Scientist: The target is the acetyltransferase YpeA from Clostridium, or possibly one domain of it: MNGKNNEQNIVIRRAKDKDINCLVELLTVLLTIETDFIIDTKQQKKGLPIMLEQSNQCCIIVAEHEGQVVGMCTGQLLTSTSEGGLKVILEDLVVAAEHRGRGIASLLVNAVEEWVVKNGALRIDLLADRRNIPALNFYKKHNWNSTELIALQKYLP

The starting binder is a 71-residue miniprotein: MTALKLMRIANKYADDDSFVRYANALKEVAQKHPNYESLSLDELVELFRDVLPPDEFAELKAIVAKAKAEQ

Co-folded model of the target and the binder:
Amino acid sequence: MNGKNNEQNIVIRRAKDKDINCLVELLTVLLTIETDFIIDTKQQKKGLPIMLEQSNQCCIIVAEHEGQVVGMCTGQLLTSTSEGGLKVILEDLVVAAEHRGRGIASLLVNAVEEWVVKNGALRIDLLADRRNIPALNFYKKHNWNSTELIALQKYLP
Amino acid sequence: MTALKLMRIANKYADDDSFVRYANALKEVAQKHPNYESLSLDELVELFRDVLPPDEFAELKAIVAKAKAEQ
């Protein structure tokens, strides 16, 4: 009997507490490209469980291959005066290098988009590092539009 | 091996303070060596020699050796 030619077995699901170490590891990989921040894995280990408990305000989506988390994406709800309601900020889109090019990023983003619609938000925003050319190409191919807005940051005591 | 595998090993075997340092060292390695994701685990680890103090680099190598022995 000939086996299946499709070897990809990807499960898209909400993250659980057991995933926190994998999430921290994936965020470290993402932040090697998005270099404006110092990486603090101890703060991530504290903050990620809080985000998981706030499941009405945040979703953390993981991609699992053969029992191993290989990608992630997050969405966070914000109130938007311009929308007169809710929008979602998409962040933390990353796929492990050996799993790239297999459509996993699309599955992750689609899952966040489904969460956006479920919560009655009509718009997703993101910030992308201009040095991350593969991500920018992905967003362009998937109908994301550039705006005139820029990101400014200030750290407070 | 990929950067993810290295970070997974470090997260498993290092204490939290050391893991923070290895995560930030990976960031420096990635900036200096844009091809780092195509490297083997051993090749990637050797790049940390230039960004970690010698004693911390030796600890990282020991952690990686331990992970390989447990495969």
């Amino acid at each position: 009997m000939n086996g299946k030619n499709n070897e990809q077995n990807i499960v898209i699901r909400r993250a659980k507490d057991k995933d926190i170490n994998c999430l921290v590891e994936l965020l470290t990989v993402l932040l090697t490209i998005e270099t404006d921040f110092i990486i603090d894995t101890k703060q991530q280990k504290k903050g990620l469980p809080i985000m998981l408990e706030q499941s009405n305000q945040c979703c953390i989506i993981v991609a699992e291959h053969e029992g191993q988390v290989v990608g992630m994406c997050t969405g966070q709800l914000l109130t938007s005066t311009s929308e007169g309601g809710l929008k979602v900020i998409l962040e933390d889109l990353v796929v492990a290098a050996e799993h790239r090019g297999r459509g996993i990023a699309s599955l992750l983003v689609n899952a966040v988009e489904e969460w956006v619609v479920k919560n009655g938000a009509l718009r997703i925003d993101l910030l992308a590092d201009r040095r991350n050319i593969p991500a920018l190409n992905f967003y362009k191919k998937h109908n994301w539009n550039s705006t005139e807005l820029i990101a400014l940051q200030k750290y407070l005591p | 091996m990929t950067a993810l595998k290295l970070m997974r090993i470090a997260n498993k075997y290092a204490d939290d303070d050391s893991f923070v340092r290895y995560a930030n060292a990976l960031k420096e390695v990635a900036q200096k060596h844009p091809n780092y994701e195509s490297l083997s685990l051993d090749e990637l680890v050797e790049l940390f020699r230039d960004v970690l103090p010698p004693d911390e680099f030796a600890e990282l190598k020991a952690i990686v050796a331990k992970a390989k022995a447990e495969q």

Where do they meet?

Colleague: The binder's first two helices lie against a helical stretch of the target from Asn21 to Thr32, the following loop, and a helix carrying Thr41, Lys42 and Lys45. The site also extends to target residues 96 to 98. Every structure and outcome here is a computational prediction, not a measurement.

Scientist: What does phenylalanine 19 to tryptophan do in the binder's second helix?

Colleague: The modelled interaction gets weaker. Phe19 rests against the target's Val24, Thr41 and Lys45, whereas the variant cannot be placed reliably. The larger ring may not fit there.

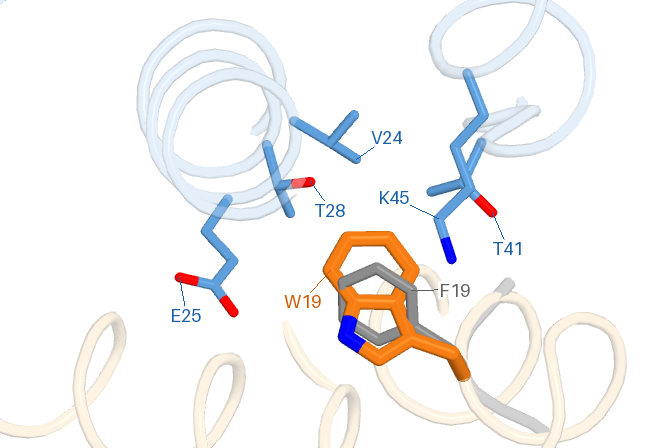
Phenylalanine 19 to tryptophan near target Val24, Thr41 and Lys45, with the old side chain gray, the new one orange and target residues blue. The close-ups each come from a single predicted structure, whose polar contacts are dashed; the discussion ignores those that don't recur across predictions.

Scientist: And leucine 26 to tyrosine, in the same helix?

Colleague: The predicted effect is neutral. Tyrosine keeps leucine's contact with target Thr32 and also reaches Thr28, without evident benefit. Leucine stays.

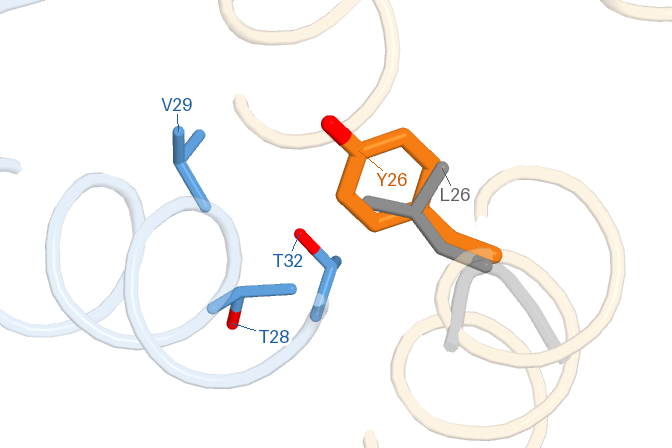
Leucine 26 to tyrosine beside target Thr28 and Thr32.

Scientist: What about arginine 8 to histidine, in the first helix?

Colleague: That is expected to enhance affinity, and it becomes the baseline. Arginine forms a salt bridge with target Glu25 and touches Gln68; histidine lies against Glu25 and hydrogen-bonds to it. A compact ring may suit this spot better than a long, flexible chain.

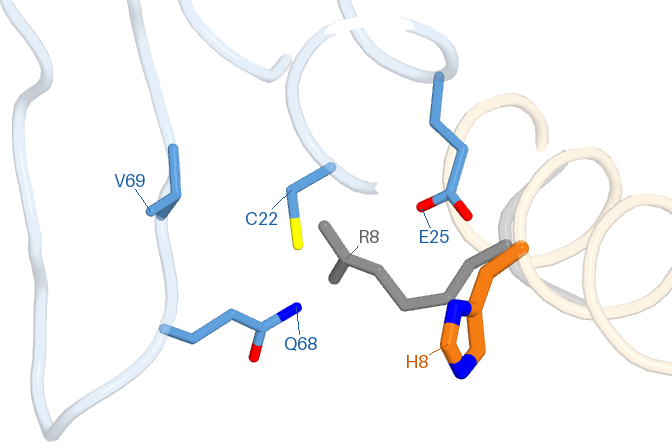
Arginine 8 to histidine near target Glu25 and Gln68.

Scientist: Then histidine 8 to asparagine?

Colleague: The predicted effect is strongly negative, and no dependable binding arrangement emerges. Asparagine can hydrogen-bond too, but perhaps lacks the reach or surface that histidine and arginine offer target Glu25.

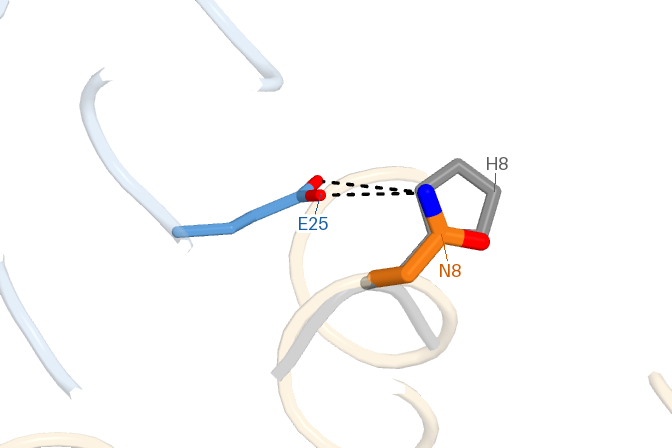
Histidine 8 to asparagine beside target Glu25.

Scientist: Suppose alanine 23 to glutamine comes with leucine 26 to asparagine.

Colleague: The modelled interaction gets much weaker, leaving the binder's placement uncertain. In the baseline, Ala23 sits against target Thr28 and Ile39, and Leu26 against Thr32. Crowding at 23 or lost nonpolar contact at 26 could be responsible.

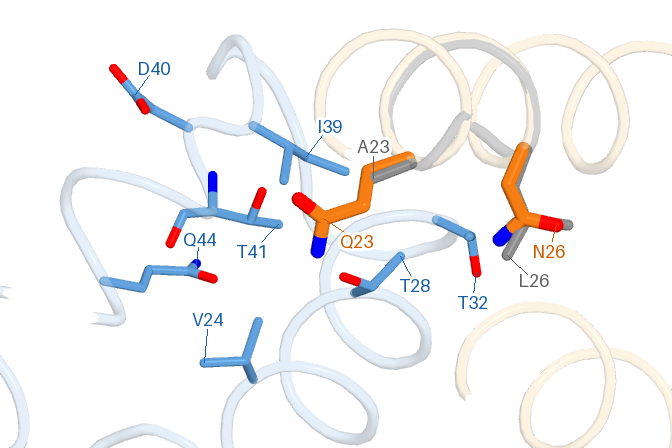
Alanine 23 to glutamine and leucine 26 to asparagine, overlaid on the earlier pose near target Thr28, Thr32 and Ile39.

Scientist: How does methionine 1 to glycine fare with lysine 27 to arginine?

Colleague: The predicted effect is positive, and both carry forward. At the binder's tip, glycine keeps the backbone hydrogen bond to target Glu98. In the second helix, Lys27 bonds to the target backbone at Phe37, while arginine also bonds at Leu31 and Thr35. Its branched end suits a loop lined with carbonyl oxygens, though this trial cannot separate the substitutions.

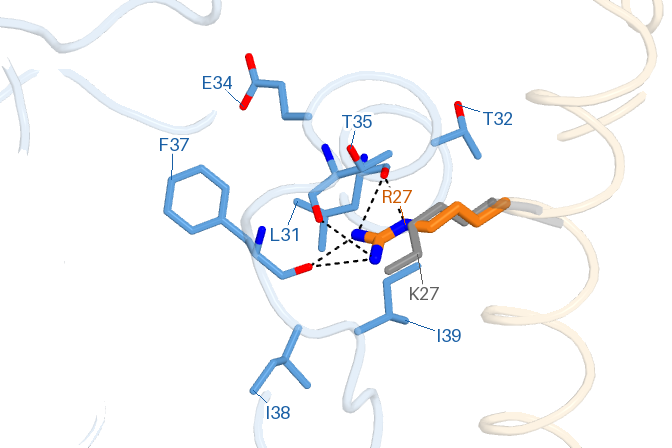
Lysine 27 to arginine among target Leu31, Thr35 and Phe37.

Scientist: What happens with asparagine 24 to histidine?

Colleague: It is expected to reduce affinity sharply. Asn24, in the second helix, hydrogen-bonds to the backbone of target Ile39. Histidine loses that bond and touches Ile38 instead, and the binder shifts. The amide probably helps hold the helix in register.

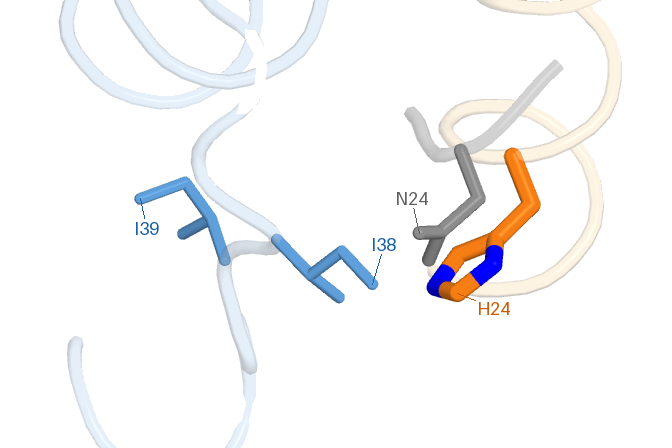
Asparagine 24 to histidine beside target Ile38 and Ile39.

Scientist: And arginine 27 to leucine?

Colleague: The modelled interaction gets far weaker. Leucine touches target Leu31, Thr32 and Ile39, but its side chain cannot hydrogen-bond to the backbone. Nonpolar contact alone seems insufficient here.

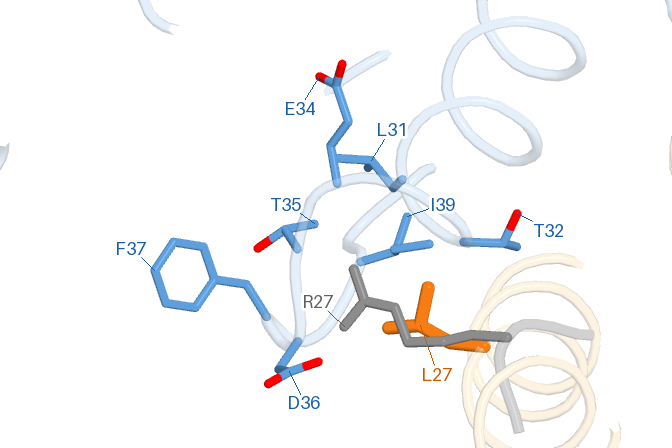
Arginine 27 to leucine near target Leu31, Thr32, Thr35, Phe37 and Ile39.

Scientist: What comes of asparagine 11 to glycine plus tyrosine 36 to aspartate?

Colleague: The predicted effect is negative. Asn11, in the first helix, hydrogen-bonds to target Glu25, Lys45 and the Asn21 backbone; glycine only grazes Glu25. In a binder loop, Asp36 gives up tyrosine's hydrogen bond to target Thr32. Either loss could matter.

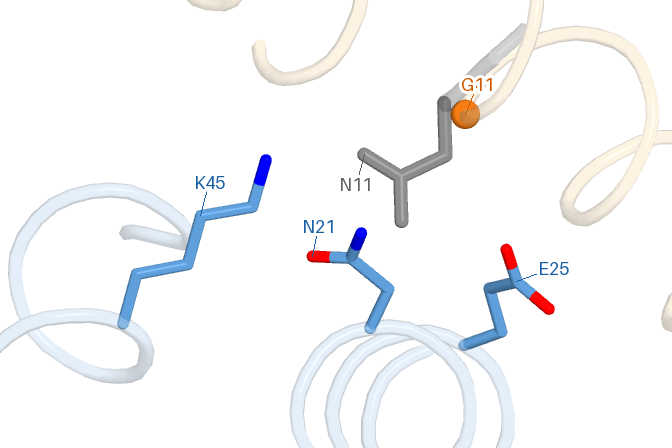
Asparagine 11 to glycine near target Asn21, Glu25 and Lys45.

Scientist: Take glycine 1 to histidine, aspartate 16 to glutamate and arginine 27 to lysine together.

Colleague: They are expected to reduce affinity greatly. His1 still bonds to target Glu98, but Glu16, in the second helix, loses aspartate's salt bridge to target Lys45, and Lys27 misses the target backbone at Leu31. Preserving charge may not preserve geometry, although no substitution can be singled out.

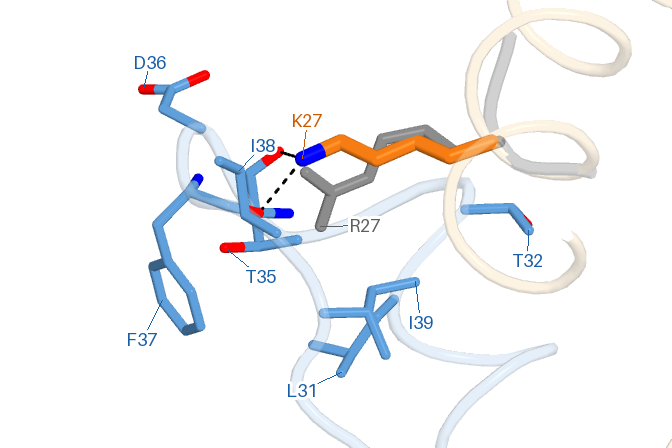
Arginine 27 to lysine near target Leu31, Thr35 and Phe37.

Scientist: What about glycine 1 to leucine, methionine 7 to glutamate and asparagine 11 to glutamate?

Colleague: The predicted effect is strongly negative, with no trustworthy model of the complex. The binder's Met7 and Asn11 both contact target Glu25, so glutamates there might be repelled. Leucine's share is unknown.

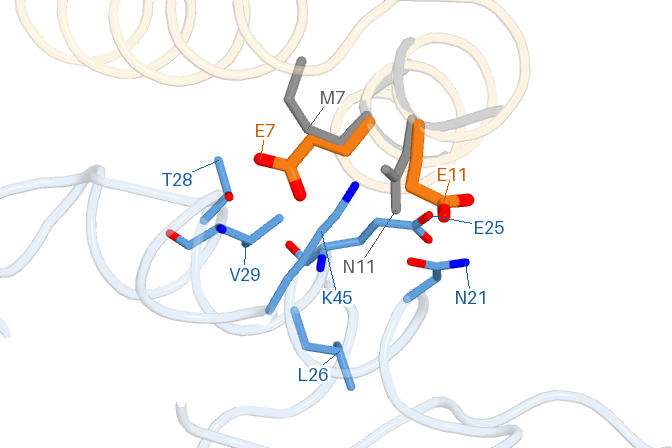
Asparagine 11 to glutamate and methionine 7 to glutamate, overlaid on the earlier pose near target Glu25, Thr28 and Lys45.

Scientist: And glutamine 31 to glutamate with glutamate 37 to alanine?

Colleague: The modelled interaction gets much weaker, and the binder finds no reliable position. In the baseline, Gln31 only brushes target Thr32 and Thr35, and the loop residue Glu37 touches target Ala97. Those modest contacts do not explain the drop.

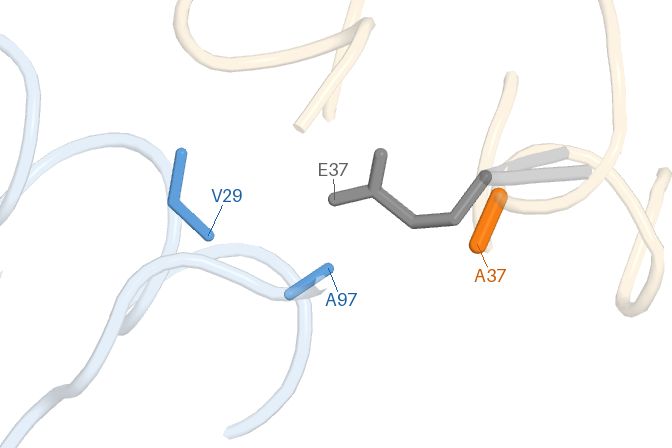
Glutamate 37 to alanine, overlaid on the earlier pose near target Val29 and Ala97.

Scientist: How does asparagine 11 to lysine do alone?

Colleague: It is expected to reduce affinity substantially, and the docking becomes uncertain. Lysine could pair with target Glu25, but target Lys45 is also close. A short, neutral amide that both donates and accepts hydrogen bonds seems better suited between opposite charges.

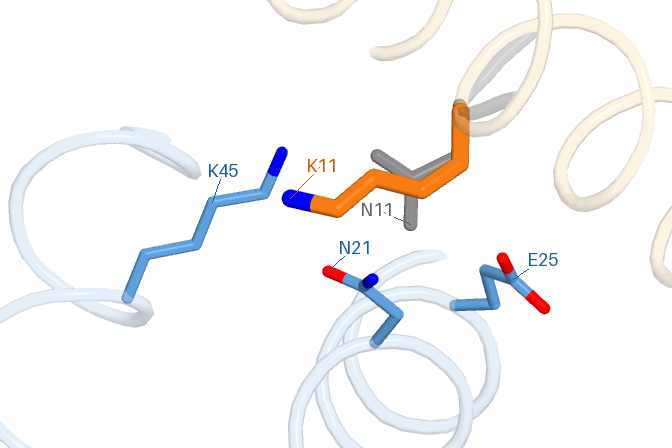
Asparagine 11 to lysine, overlaid on the earlier pose near target Asn21, Glu25 and Lys45.

Scientist: What if histidine 8 to asparagine accompanies asparagine 24 to phenylalanine?

Colleague: The predicted effect is heavily negative, without a credible bound arrangement. Phenylalanine's side chain cannot make the hydrogen bond to target Ile39, but Asn8 is already very damaging alone, so this says little about position 24.

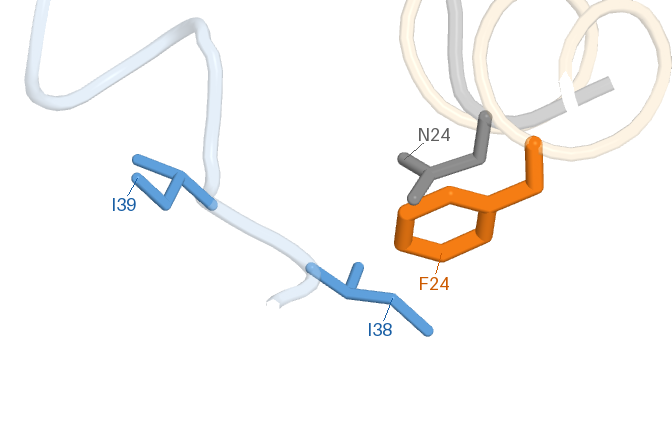
Asparagine 24 to phenylalanine beside target Ile38 and Ile39.

Scientist: And aspartate 17 to valine, in the second helix?

Colleague: The modelled interaction gets far weaker. Aspartate's salt bridge to target Lys42 disappears, valine makes no lasting contact, and neighbouring Asp16 also stops touching Lys42. The charge pair probably anchors this end of the helix.

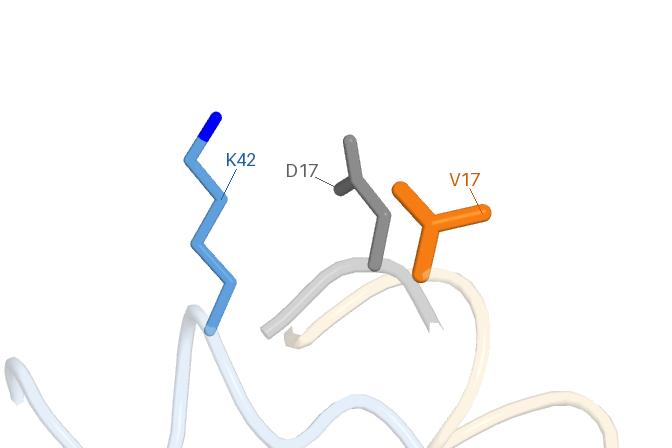
Aspartate 17 to valine beside target Lys42.

Scientist: What does valine 20 to asparagine do, a helical turn further on?

Colleague: It is expected to enhance affinity and joins the baseline. Valine leans against target Lys42, whereas asparagine hydrogen-bonds to the side chain and backbone of target Thr41. It apparently uses polar groups that valine cannot satisfy.

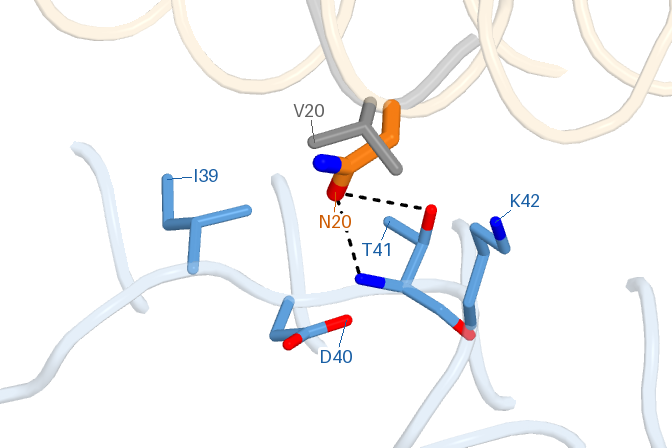
Valine 20 to asparagine near target Thr41 and Lys42.

Scientist: And phenylalanine 19 to leucine, tyrosine 36 to phenylalanine and glutamate 37 to aspartate?

Colleague: The modelled interaction gets stronger, so all three stay. Leu19 touches target Thr41 but no longer Val24 or Lys45. Phe36 loses the hydrogen bond to target Thr32, and Asp37 only skims target Ala97. Meanwhile, the binder's Asn20 gains a backbone hydrogen bond to Thr41, and Arg27 reaches the backbone of target Glu34. The helix may seat better, but no single substitution earns the credit.

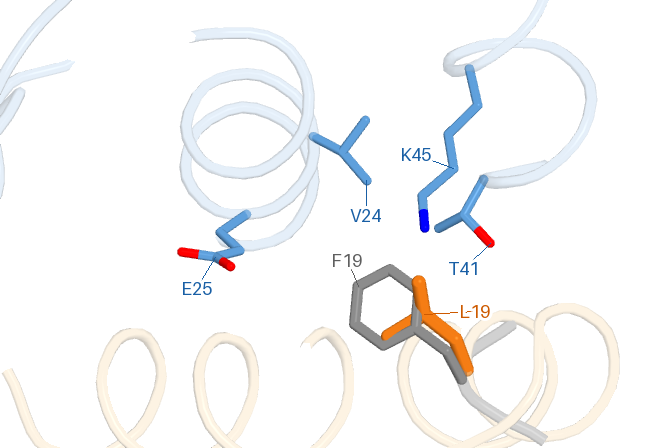
Phenylalanine 19 to leucine near target Val24, Thr41 and Lys45.

Scientist: Which design is best overall?

Colleague: That one, predicted to bind far more strongly than the start, with a confidently modelled interface: GTALKLMHIANKYADDDSLNRYANALREVAQKHPNFDSLSLDELVELFRDVLPPDEFAELKAIVAKAKAEQ

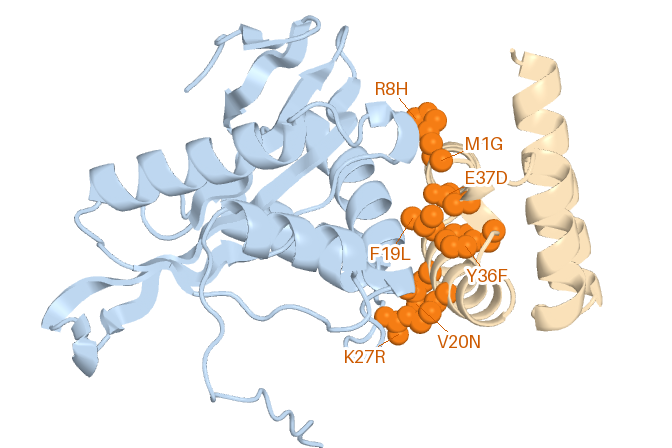
The final complex, with the target pale blue, the binder pale orange and side chains that differ from the start as orange spheres.

Scientist: So what does this target want from a binder?

Colleague: The predictions favor well-placed polar groups. On the first helix, His8 engages target Glu25, and Asn11 bridges Glu25 and Lys45. On the second, Asp16 and Asp17 pair with target Lys45 and Lys42, while Asn20, Asn24 and Arg27 hydrogen-bond to the target backbone between Leu31 and Thr41. The binder's Leu4, Met7, Leu19, Leu26 and Ala30 supply nonpolar contact, though only 19 and 26 are varied alone.

They disfavor asparagine at binder position 8, lysine at 11, tryptophan at 19, histidine at 24, and nonpolar replacements at 17 or 27. Acids at 7 and 11, facing target Glu25, also look risky, although that evidence comes from a combined trial.